Design review of a minibinder against FliL

The target is the flagellar protein FliL from Desulfovibrionaceae: MRRVALPLLAVFWLACWGLAGQALAQGEPVARGGVVTYPSFEVNVDDNGGLGRLRLGFEVLFTDELGAKAAATLQVRESILLFLRGKTAAELLAPKGRDRLRAELLAHINTAIGSPKAVKLFYLDYIVVKGTP

The starting design is an 86-residue minibinder: MEELIRELIELFEENPELREEFLRNLRRYRERRRAGDDFIEMVIRLPSASGSGEDEVYVVAAIGVDSLKDFIELFLEVIREFRRAQ

Co-folded model of the target and the binder:
Amino acid sequence: MRRVALPLLAVFWLACWGLAGQALAQGEPVARGGVVTYPSFEVNVDDNGGLGRLRLGFEVLFTDELGAKAAATLQVRESILLFLRGKTAAELLAPKGRDRLRAELLAHINTAIGSPKAVKLFYLDYIVVKGTP
Amino acid sequence: MEELIRELIELFEENPELREEFLRNLRRYRERRRAGDDFIEMVIRLPSASGSGEDEVYVVAAIGVDSLKDFIELFLEVIREFRRAQ
Repeated sequence: MRRVALPLLAVFWLACWGLAGQALAQGEPVARGGVVTYPSFEVNVDDNGGLGRLRLGFEVLFTDELGAKAAATLQVRESILLFLRGKTAAELLAPKGRDRLRAELLAHINTAIGSPKAVKLFYLDYIVVKGTP
Repeated sequence: MEELIRELIELFEENPELREEFLRNLRRYRERRRAGDDFIEMVIRLPSASGSGEDEVYVVAAIGVDSLKDFIELFLEVIREFRRAQ
């Protein structure tokens, strides 16, 4: 039952995780001190039948390295991706859209890590395209 | 840069209307840069592929467009996306 198959499965999973880990590491957030860099997200955003695309990359400043390390995970990146998929191009293009998104992302990250350690967010890449019929 | 200019010229030869759109958006870009704004907005009006008579309007917002080269690249990227969607 648990005797021989478990070691072989472990080797197989390590090999698969090795390849998958390499692919995931290309998009993995990087923590350096109290700053986390999130590589650019490329997201189609809903616009009620219109074309909407977002390319977004940013850095986040944390109060300490523990907060940064907690946020620099693929789980947090994936949760941000899901959050971004709920945005619309119209709200991102609105006059205060950048400021609202910055605040929402900080709040999202702080919720994801369970503490209010994310304090500033700096955009590195921000491109929104919306087609209007 | 030289290849970007070639691509841009070829685009204008195929689509003369895009020259006016490019120049309008270039003036808009320069105004924003002169005002110290790091936020760039482009509005591109293209005729619908369906022939319905309605123009499609693309609105683009971006940061980090620090040079003419960056601006040309962004403009061409948007046109490529529009053509792909048609």

The site centres on a target strand running from Tyr123 to Thr132. The binder's second strand pairs with it, backbone to backbone, from Val57 to Ile63. On one flank, the binder touches the target's helical residues Leu93 and Arg98. On the other, Glu77 and Glu81 of the binder's third helix form salt bridges with the target's Arg55 and Arg53, respectively.

All structures and changes in binding described here are computed predictions, not experimental observations. Each step mutates the best design so far, the incumbent, and is compared with it.

Step 1. D38F, V60I and R84Q together give what is expected to be a weaker binder. The model finds no reliable pose for it. Of these binder positions, only Val60 had a steady contact, against the target's Val129. Isoleucine might crowd that spot, but its effect cannot be separated from the others.

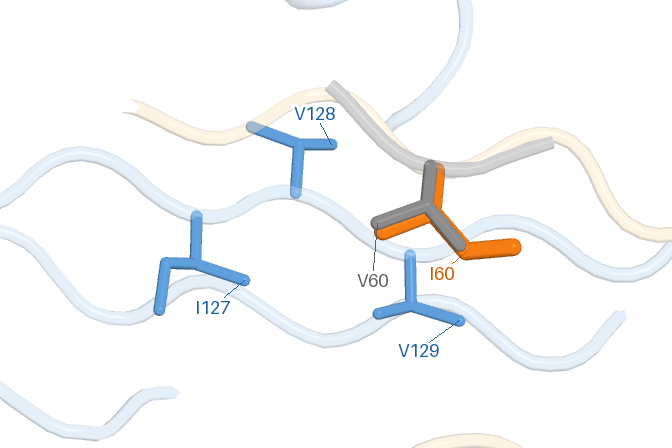
V60I overlaid on the incumbent's pose near target Ile127, Val128 and Val129, with the old side chain gray, the new one orange and target residues blue. The close-ups each come from a single predicted structure, whose polar contacts are dashed; the text counts only contacts that most of the models share.

Step 2. With D55Y and L74N, the design is expected to be a weaker binder, and its placement becomes uncertain. The binder's loop residue Asp55 only grazed the target's Thr132 and Pro133, whereas Leu74, in the third helix, rested on target Ile127. A polar asparagine plausibly suits that hydrophobic contact poorly, though the tyrosine may also contribute.

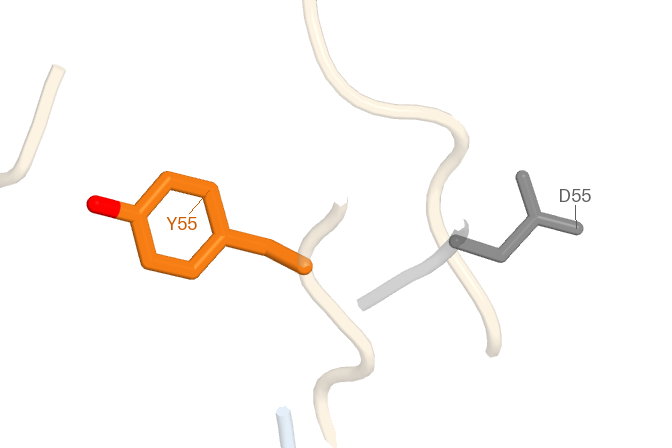
D55Y overlaid on the incumbent's pose, with no target residue close enough to draw.

Step 3. A61R alone is expected to make a weaker binder. The binder's Ala61 paired through its backbone with target Val128, and the variant cannot be docked with confidence. Arginine would put a long, positive side chain near the target's Arg98, so repulsion and crowding are both plausible causes.

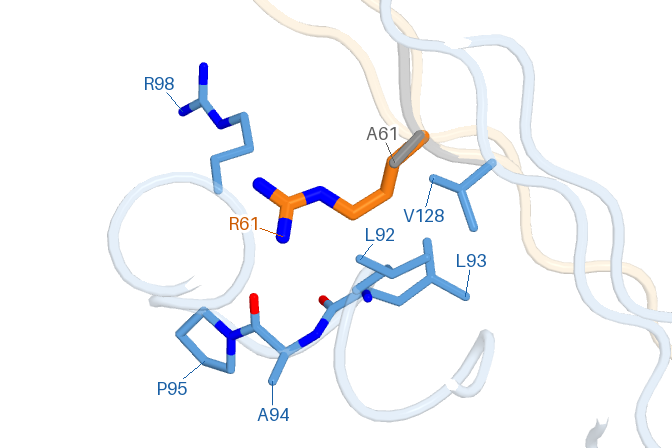
A61R overlaid on the incumbent's pose near target Leu92, Leu93, Arg98 and Val128.

Step 4. Combining V60A, E77K and E81R yields an expected weaker binder, with no dependable pose. The helix mutations reverse the charges that paired with the target's Arg55 and Arg53, while alanine offers less surface to target Val129. Any of them could account for the loss.

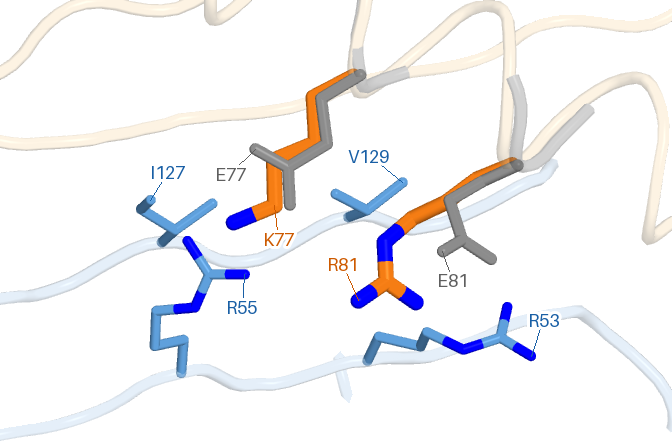
E81R and E77K overlaid on the incumbent's pose near target Arg53, Arg55, Ile127 and Val129.

Step 5. F39E with E77M is expected to produce a weaker binder. Phe39, on the binder's first strand, lay against target Arg98, and methionine cannot keep the salt bridge from Glu77 to target Arg55. The model settles on no clear complex, so there is no evidence that the new glutamate pairs with Arg98.

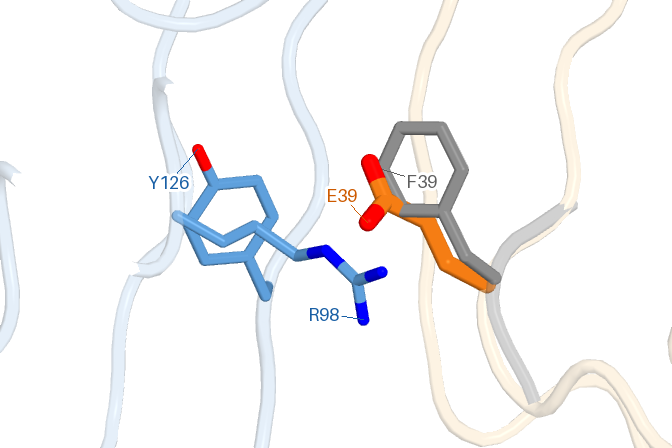
F39E overlaid on the incumbent's pose near target Arg98 and Tyr126.

Step 6. The L46I variant is expected to be a stronger binder and becomes the incumbent. Neither side chain at this first-strand position touches the target consistently, so contacts do not explain the gain. Isoleucine's preference for strands may help steady the binder's own sheet.

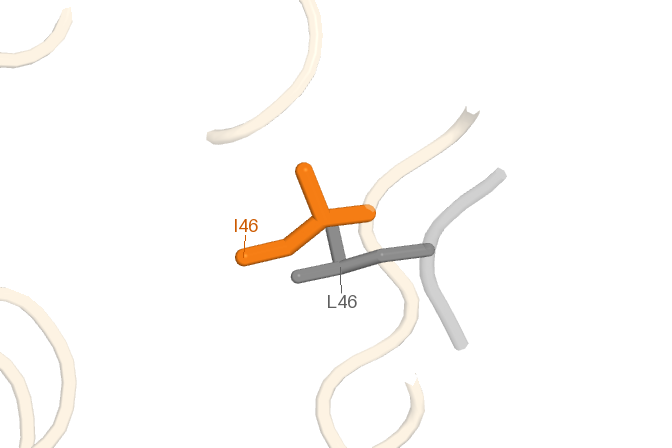
L46I, with no target residue close enough to draw.

Step 7. V59E gives an expected stronger binder and is carried forward. This position on the binder's pairing strand keeps its backbone hydrogen bond to target Lys130 but gives up its packing against target Leu93. A negative charge may suit the neighbourhood of the lysine, although no salt bridge appears and the contacts leave the gain unexplained.

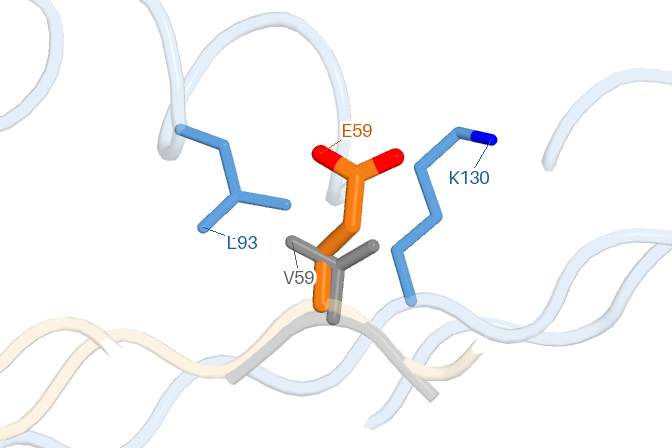
V59E beside target Leu93 and Lys130.

Step 8. L74F and E77I, both in the binder's third helix, are expected to make a weaker binder. Phenylalanine still meets target Ile127, but isoleucine only brushes target Arg55, where glutamate formed a salt bridge. The pose moves, bringing binder Tyr58 onto target Val129 and binder Phe82 onto Ile127. This added hydrophobic contact apparently fails to offset the cost of the mutations.

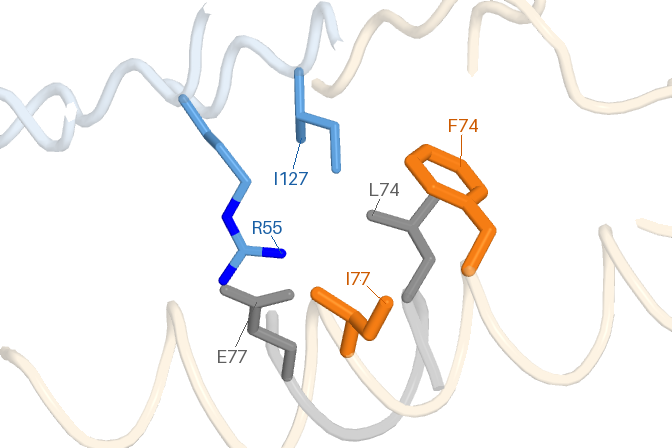
E77I and L74F beside target Arg55 and Ile127.

Step 9. The variant carrying V60I, A62E and A85K is expected to be a much weaker binder. No trustworthy pose emerges. The binder's Val60 and Ala62 lay against the target's Val129 and Ile127, while Ala85 only skimmed target Leu51. Forcing a charge against Ile127 is a likely cost, but V60I recurs from step 1 and the blame cannot be assigned.

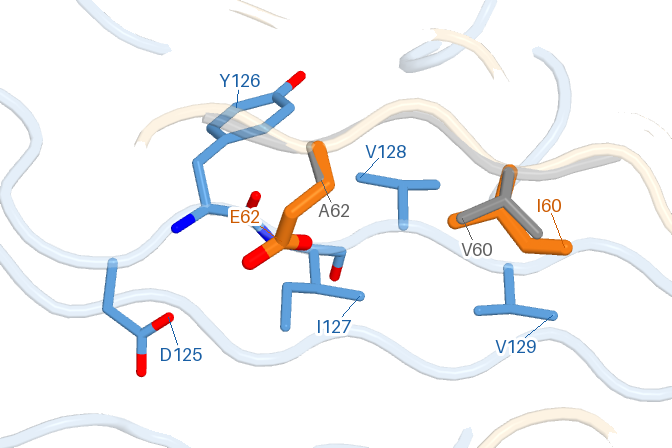
A62E and V60I overlaid on the incumbent's pose along target Asp125 to Val129.

Step 10. E56V and A61E together make an expected stronger binder, the new incumbent. On the binder's pairing strand, Val56 gains only a light touch on target Thr132 and Pro133. Glu61 keeps the backbone bond to target Val128, and now lies against target Arg98 and forms a salt bridge with it. Given step 3, charge complementarity is an attractive explanation, though A61E is not tested alone.

The pose also shifts. Binder Ile63 leaves target Arg98 and gains target Asp125, and binder Glu81 settles against target Leu51. Binder Phe82 loses target Arg53, and the bridge from binder Glu77 to target Arg55 disappears, suggesting that it is dispensable in this pose.

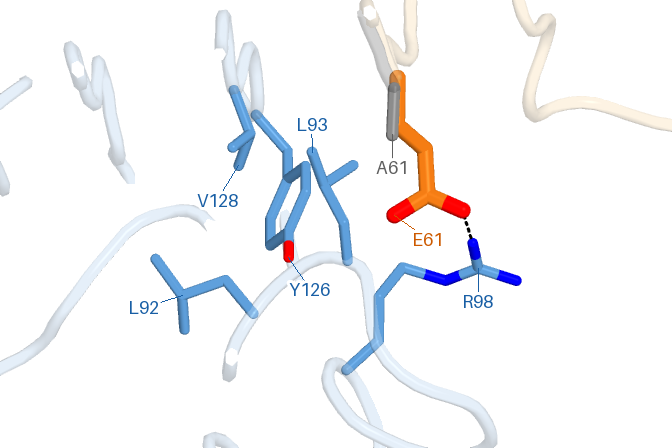
A61E among target Leu92, Leu93, Arg98, Tyr126 and Val128.

Step 11. D55S plus E81R is expected to give a much weaker binder, whose position the model cannot resolve. The binder's Asp55 had only a marginal contact, whereas Glu81 touched target Leu51 and paired with target Arg53. As in step 4, placing arginine opposite arginine is a natural suspect, but again it is not the only mutation.

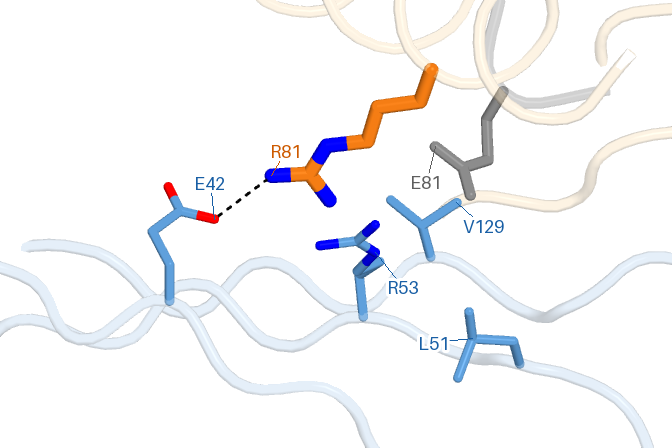
E81R near target Glu42, Leu51, Arg53 and Val129.

Step 12. With V57A, the design is expected to be a weaker binder. Alanine keeps the backbone pairing with target Thr132 but loses a further hydrogen bond from its backbone to that residue, and binder Glu81 comes away from target Leu51. Valine's branched side chain may hold this end of the strand in a better shape for pairing.

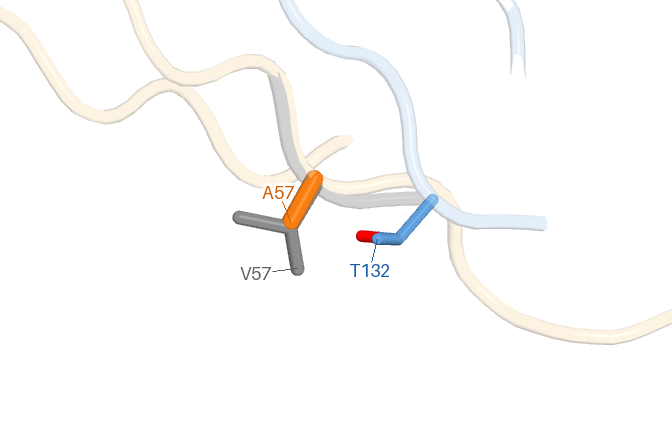
V57A beside target Thr132.

Step 13. Y58H and I63Q are expected to make a much weaker binder, and no convincing complex is found. The binder's Tyr58 covered the target's Leu51, Val129 and Gly131, while Ile63 lay against target Asp125 and Tyr126. Both mutations reduce hydrophobic surface along the pairing strand, which may explain their joint cost.

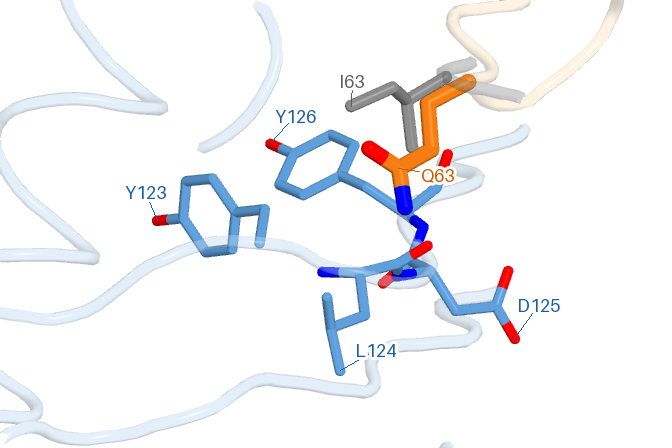
I63Q overlaid on the incumbent's pose beside target Tyr123, Leu124, Asp125 and Tyr126.

Step 14. R6M, I63L and R83Q yield an expected stronger binder, which takes over as the incumbent. The binder's helical positions 6 and 83 make no lasting target contact before or after. Leu63 retains the packing and backbone bond with target Tyr126, and exchanges target Asp125 for Tyr123 and Leu124. Binder Phe39 also reaches Tyr123. Better hydrophobic fit is a reasonable inference, though removing the arginines could matter too.

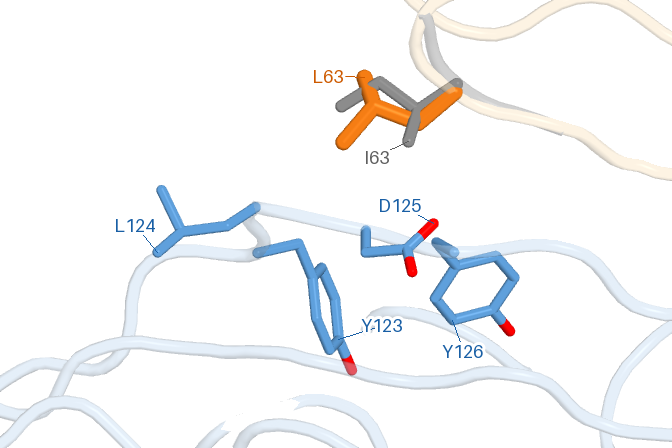
I63L beside target Tyr123, Leu124, Asp125 and Tyr126, with the earlier binder overlaid on the new pose.

Step 15. L63K by itself is expected to give a much weaker binder. Lysine scarcely reaches target Tyr126, losing both the backbone bond and leucine's packing. In the altered pose, binder Leu74 gains target Ile127, but binder Glu61 leaves Tyr126 and binder Glu81 leaves target Leu51. This aromatic patch appears to tolerate a charged side chain poorly at position 63.

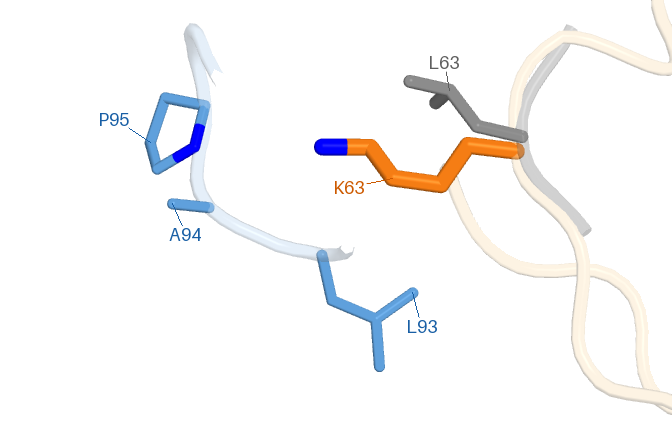
L63K near target Leu93, Ala94 and Pro95, with the earlier binder overlaid on the new pose.

Step 16. R28N, V57P and E81F add up to an expected weaker binder. Position 28, in the binder's second helix, stays out of contact. Pro57, which lacks an amide hydrogen, loses valine's hydrogen bonds to target Thr132. Phe81 trades the salt bridge for packing across the target's Leu51, Gly52, Arg53 and Val129.

As the pose changes, binder Leu74, Glu77 and Val78 engage target Ile127, Arg55 and Val129, respectively, while binder Phe39 leaves target Tyr123. The broader helix contact seemingly cannot repay the lost polar bonds.

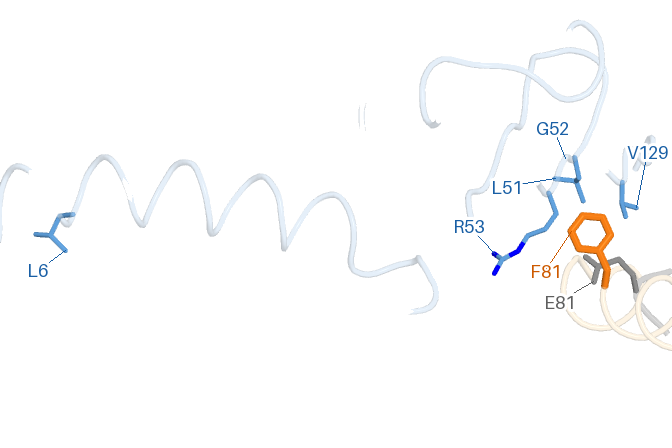
E81F near target Leu51, Gly52, Arg53 and Val129.

Step 17. The L63P variant is expected to be a much weaker binder. It has no credible pose. Proline cannot donate a backbone hydrogen bond and fits strands poorly, so it probably disrupts the pairing with target Tyr126 as well as removing leucine's packing.

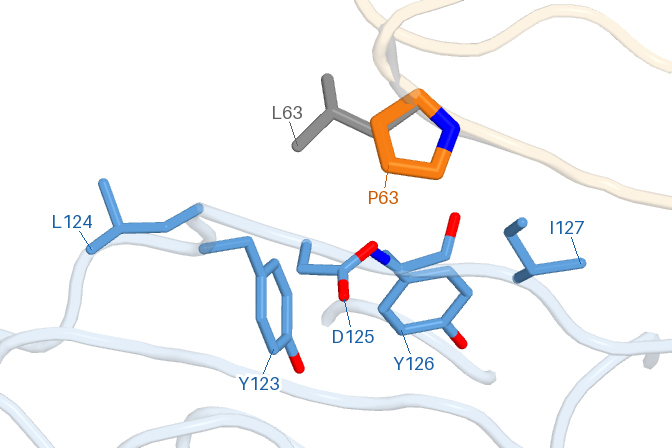
L63P overlaid on the incumbent's pose along target Tyr123 to Ile127.

Step 18. E59A is expected to make a much weaker binder, leaving the docking uncertain. The binder's Glu59 held target Lys130 only through the backbone, which alanine could also do, so contacts do not explain the size of the loss. Alanine may fall short because it offers neither glutamate's charge nor the original valine's bulk and strand preference.

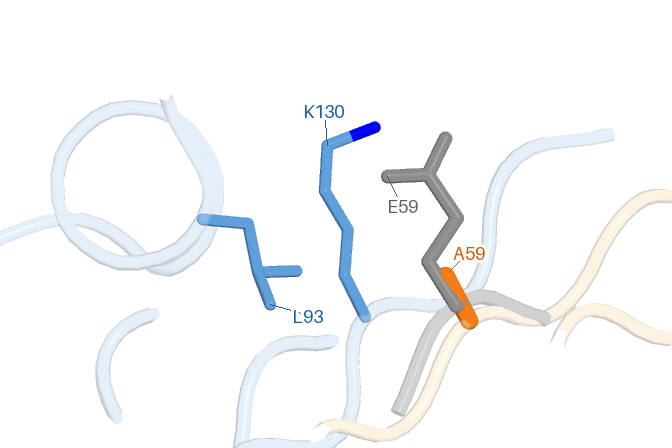
E59A overlaid on the incumbent's pose near target Leu93 and Lys130.

Step 19. With F39S, the design is expected to be neither a stronger nor a weaker binder, and the incumbent stays. The binder's Phe39 lay against the target's Arg98, Tyr123 and Tyr126, while serine only grazes Arg98. Rearrangement may compensate: binder Leu63 replaces Glu61 in packing against Arg98, at the cost of target Leu124, and binder Tyr58 and Leu74 gain target Val129 and Ile127.

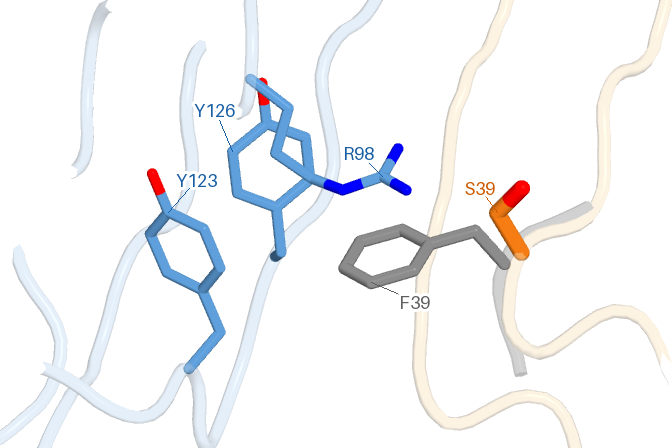
F39S beside target Arg98, Tyr123 and Tyr126.

The best design comes from step 14 and carries R6M, L46I, E56V, V59E, A61E, I63L and R83Q. It is expected to be a much stronger binder than the start, and its interface is predicted with confidence.

Its sequence is: MEELIMELIELFEENPELREEFLRNLRRYRERRRAGDDFIEMVIRIPSASGSGEDVVYEVEALGVDSLKDFIELFLEVIREFQRAQ

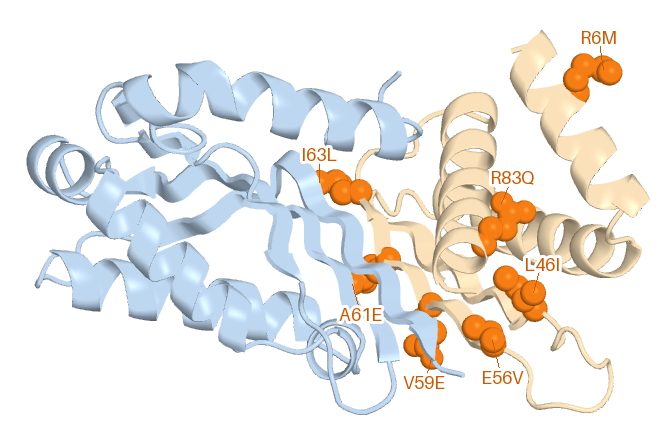
The whole final complex, with the target pale blue, the binder pale orange and side chains that differ from the start as orange spheres.

Against FliL, the predictions favor an unbroken strand pairing, with binder positions 57, 59, 61 and 63 bonded to the backbone of target Thr132, Lys130, Val128 and Tyr126. They prefer valine at 57 and a hydrophobic residue at 63, leucine in the best design, against the target's Tyr123, Leu124 and Tyr126. Binder Tyr58, Val60 and Ala62 cover target Gly131, Val129 and Ile127. These are worth keeping, although their replacements are only tested alongside other mutations.

The model also favors glutamate at binder positions 59, 61 and 81, near the target's Lys130, Arg98 and Arg53, with salt bridges from 61 and 81. Isoleucine at binder position 46 seems to help indirectly, while Phe39 and the Glu77 salt bridge appear dispensable.

The predictions argue against proline in the pairing strand, alanine at 57 or 59, and positive charge at 61, 63 and probably 81. Extra hydrophobic contact from the third helix brings no predicted gain in the variants that also give up a salt bridge or backbone bond.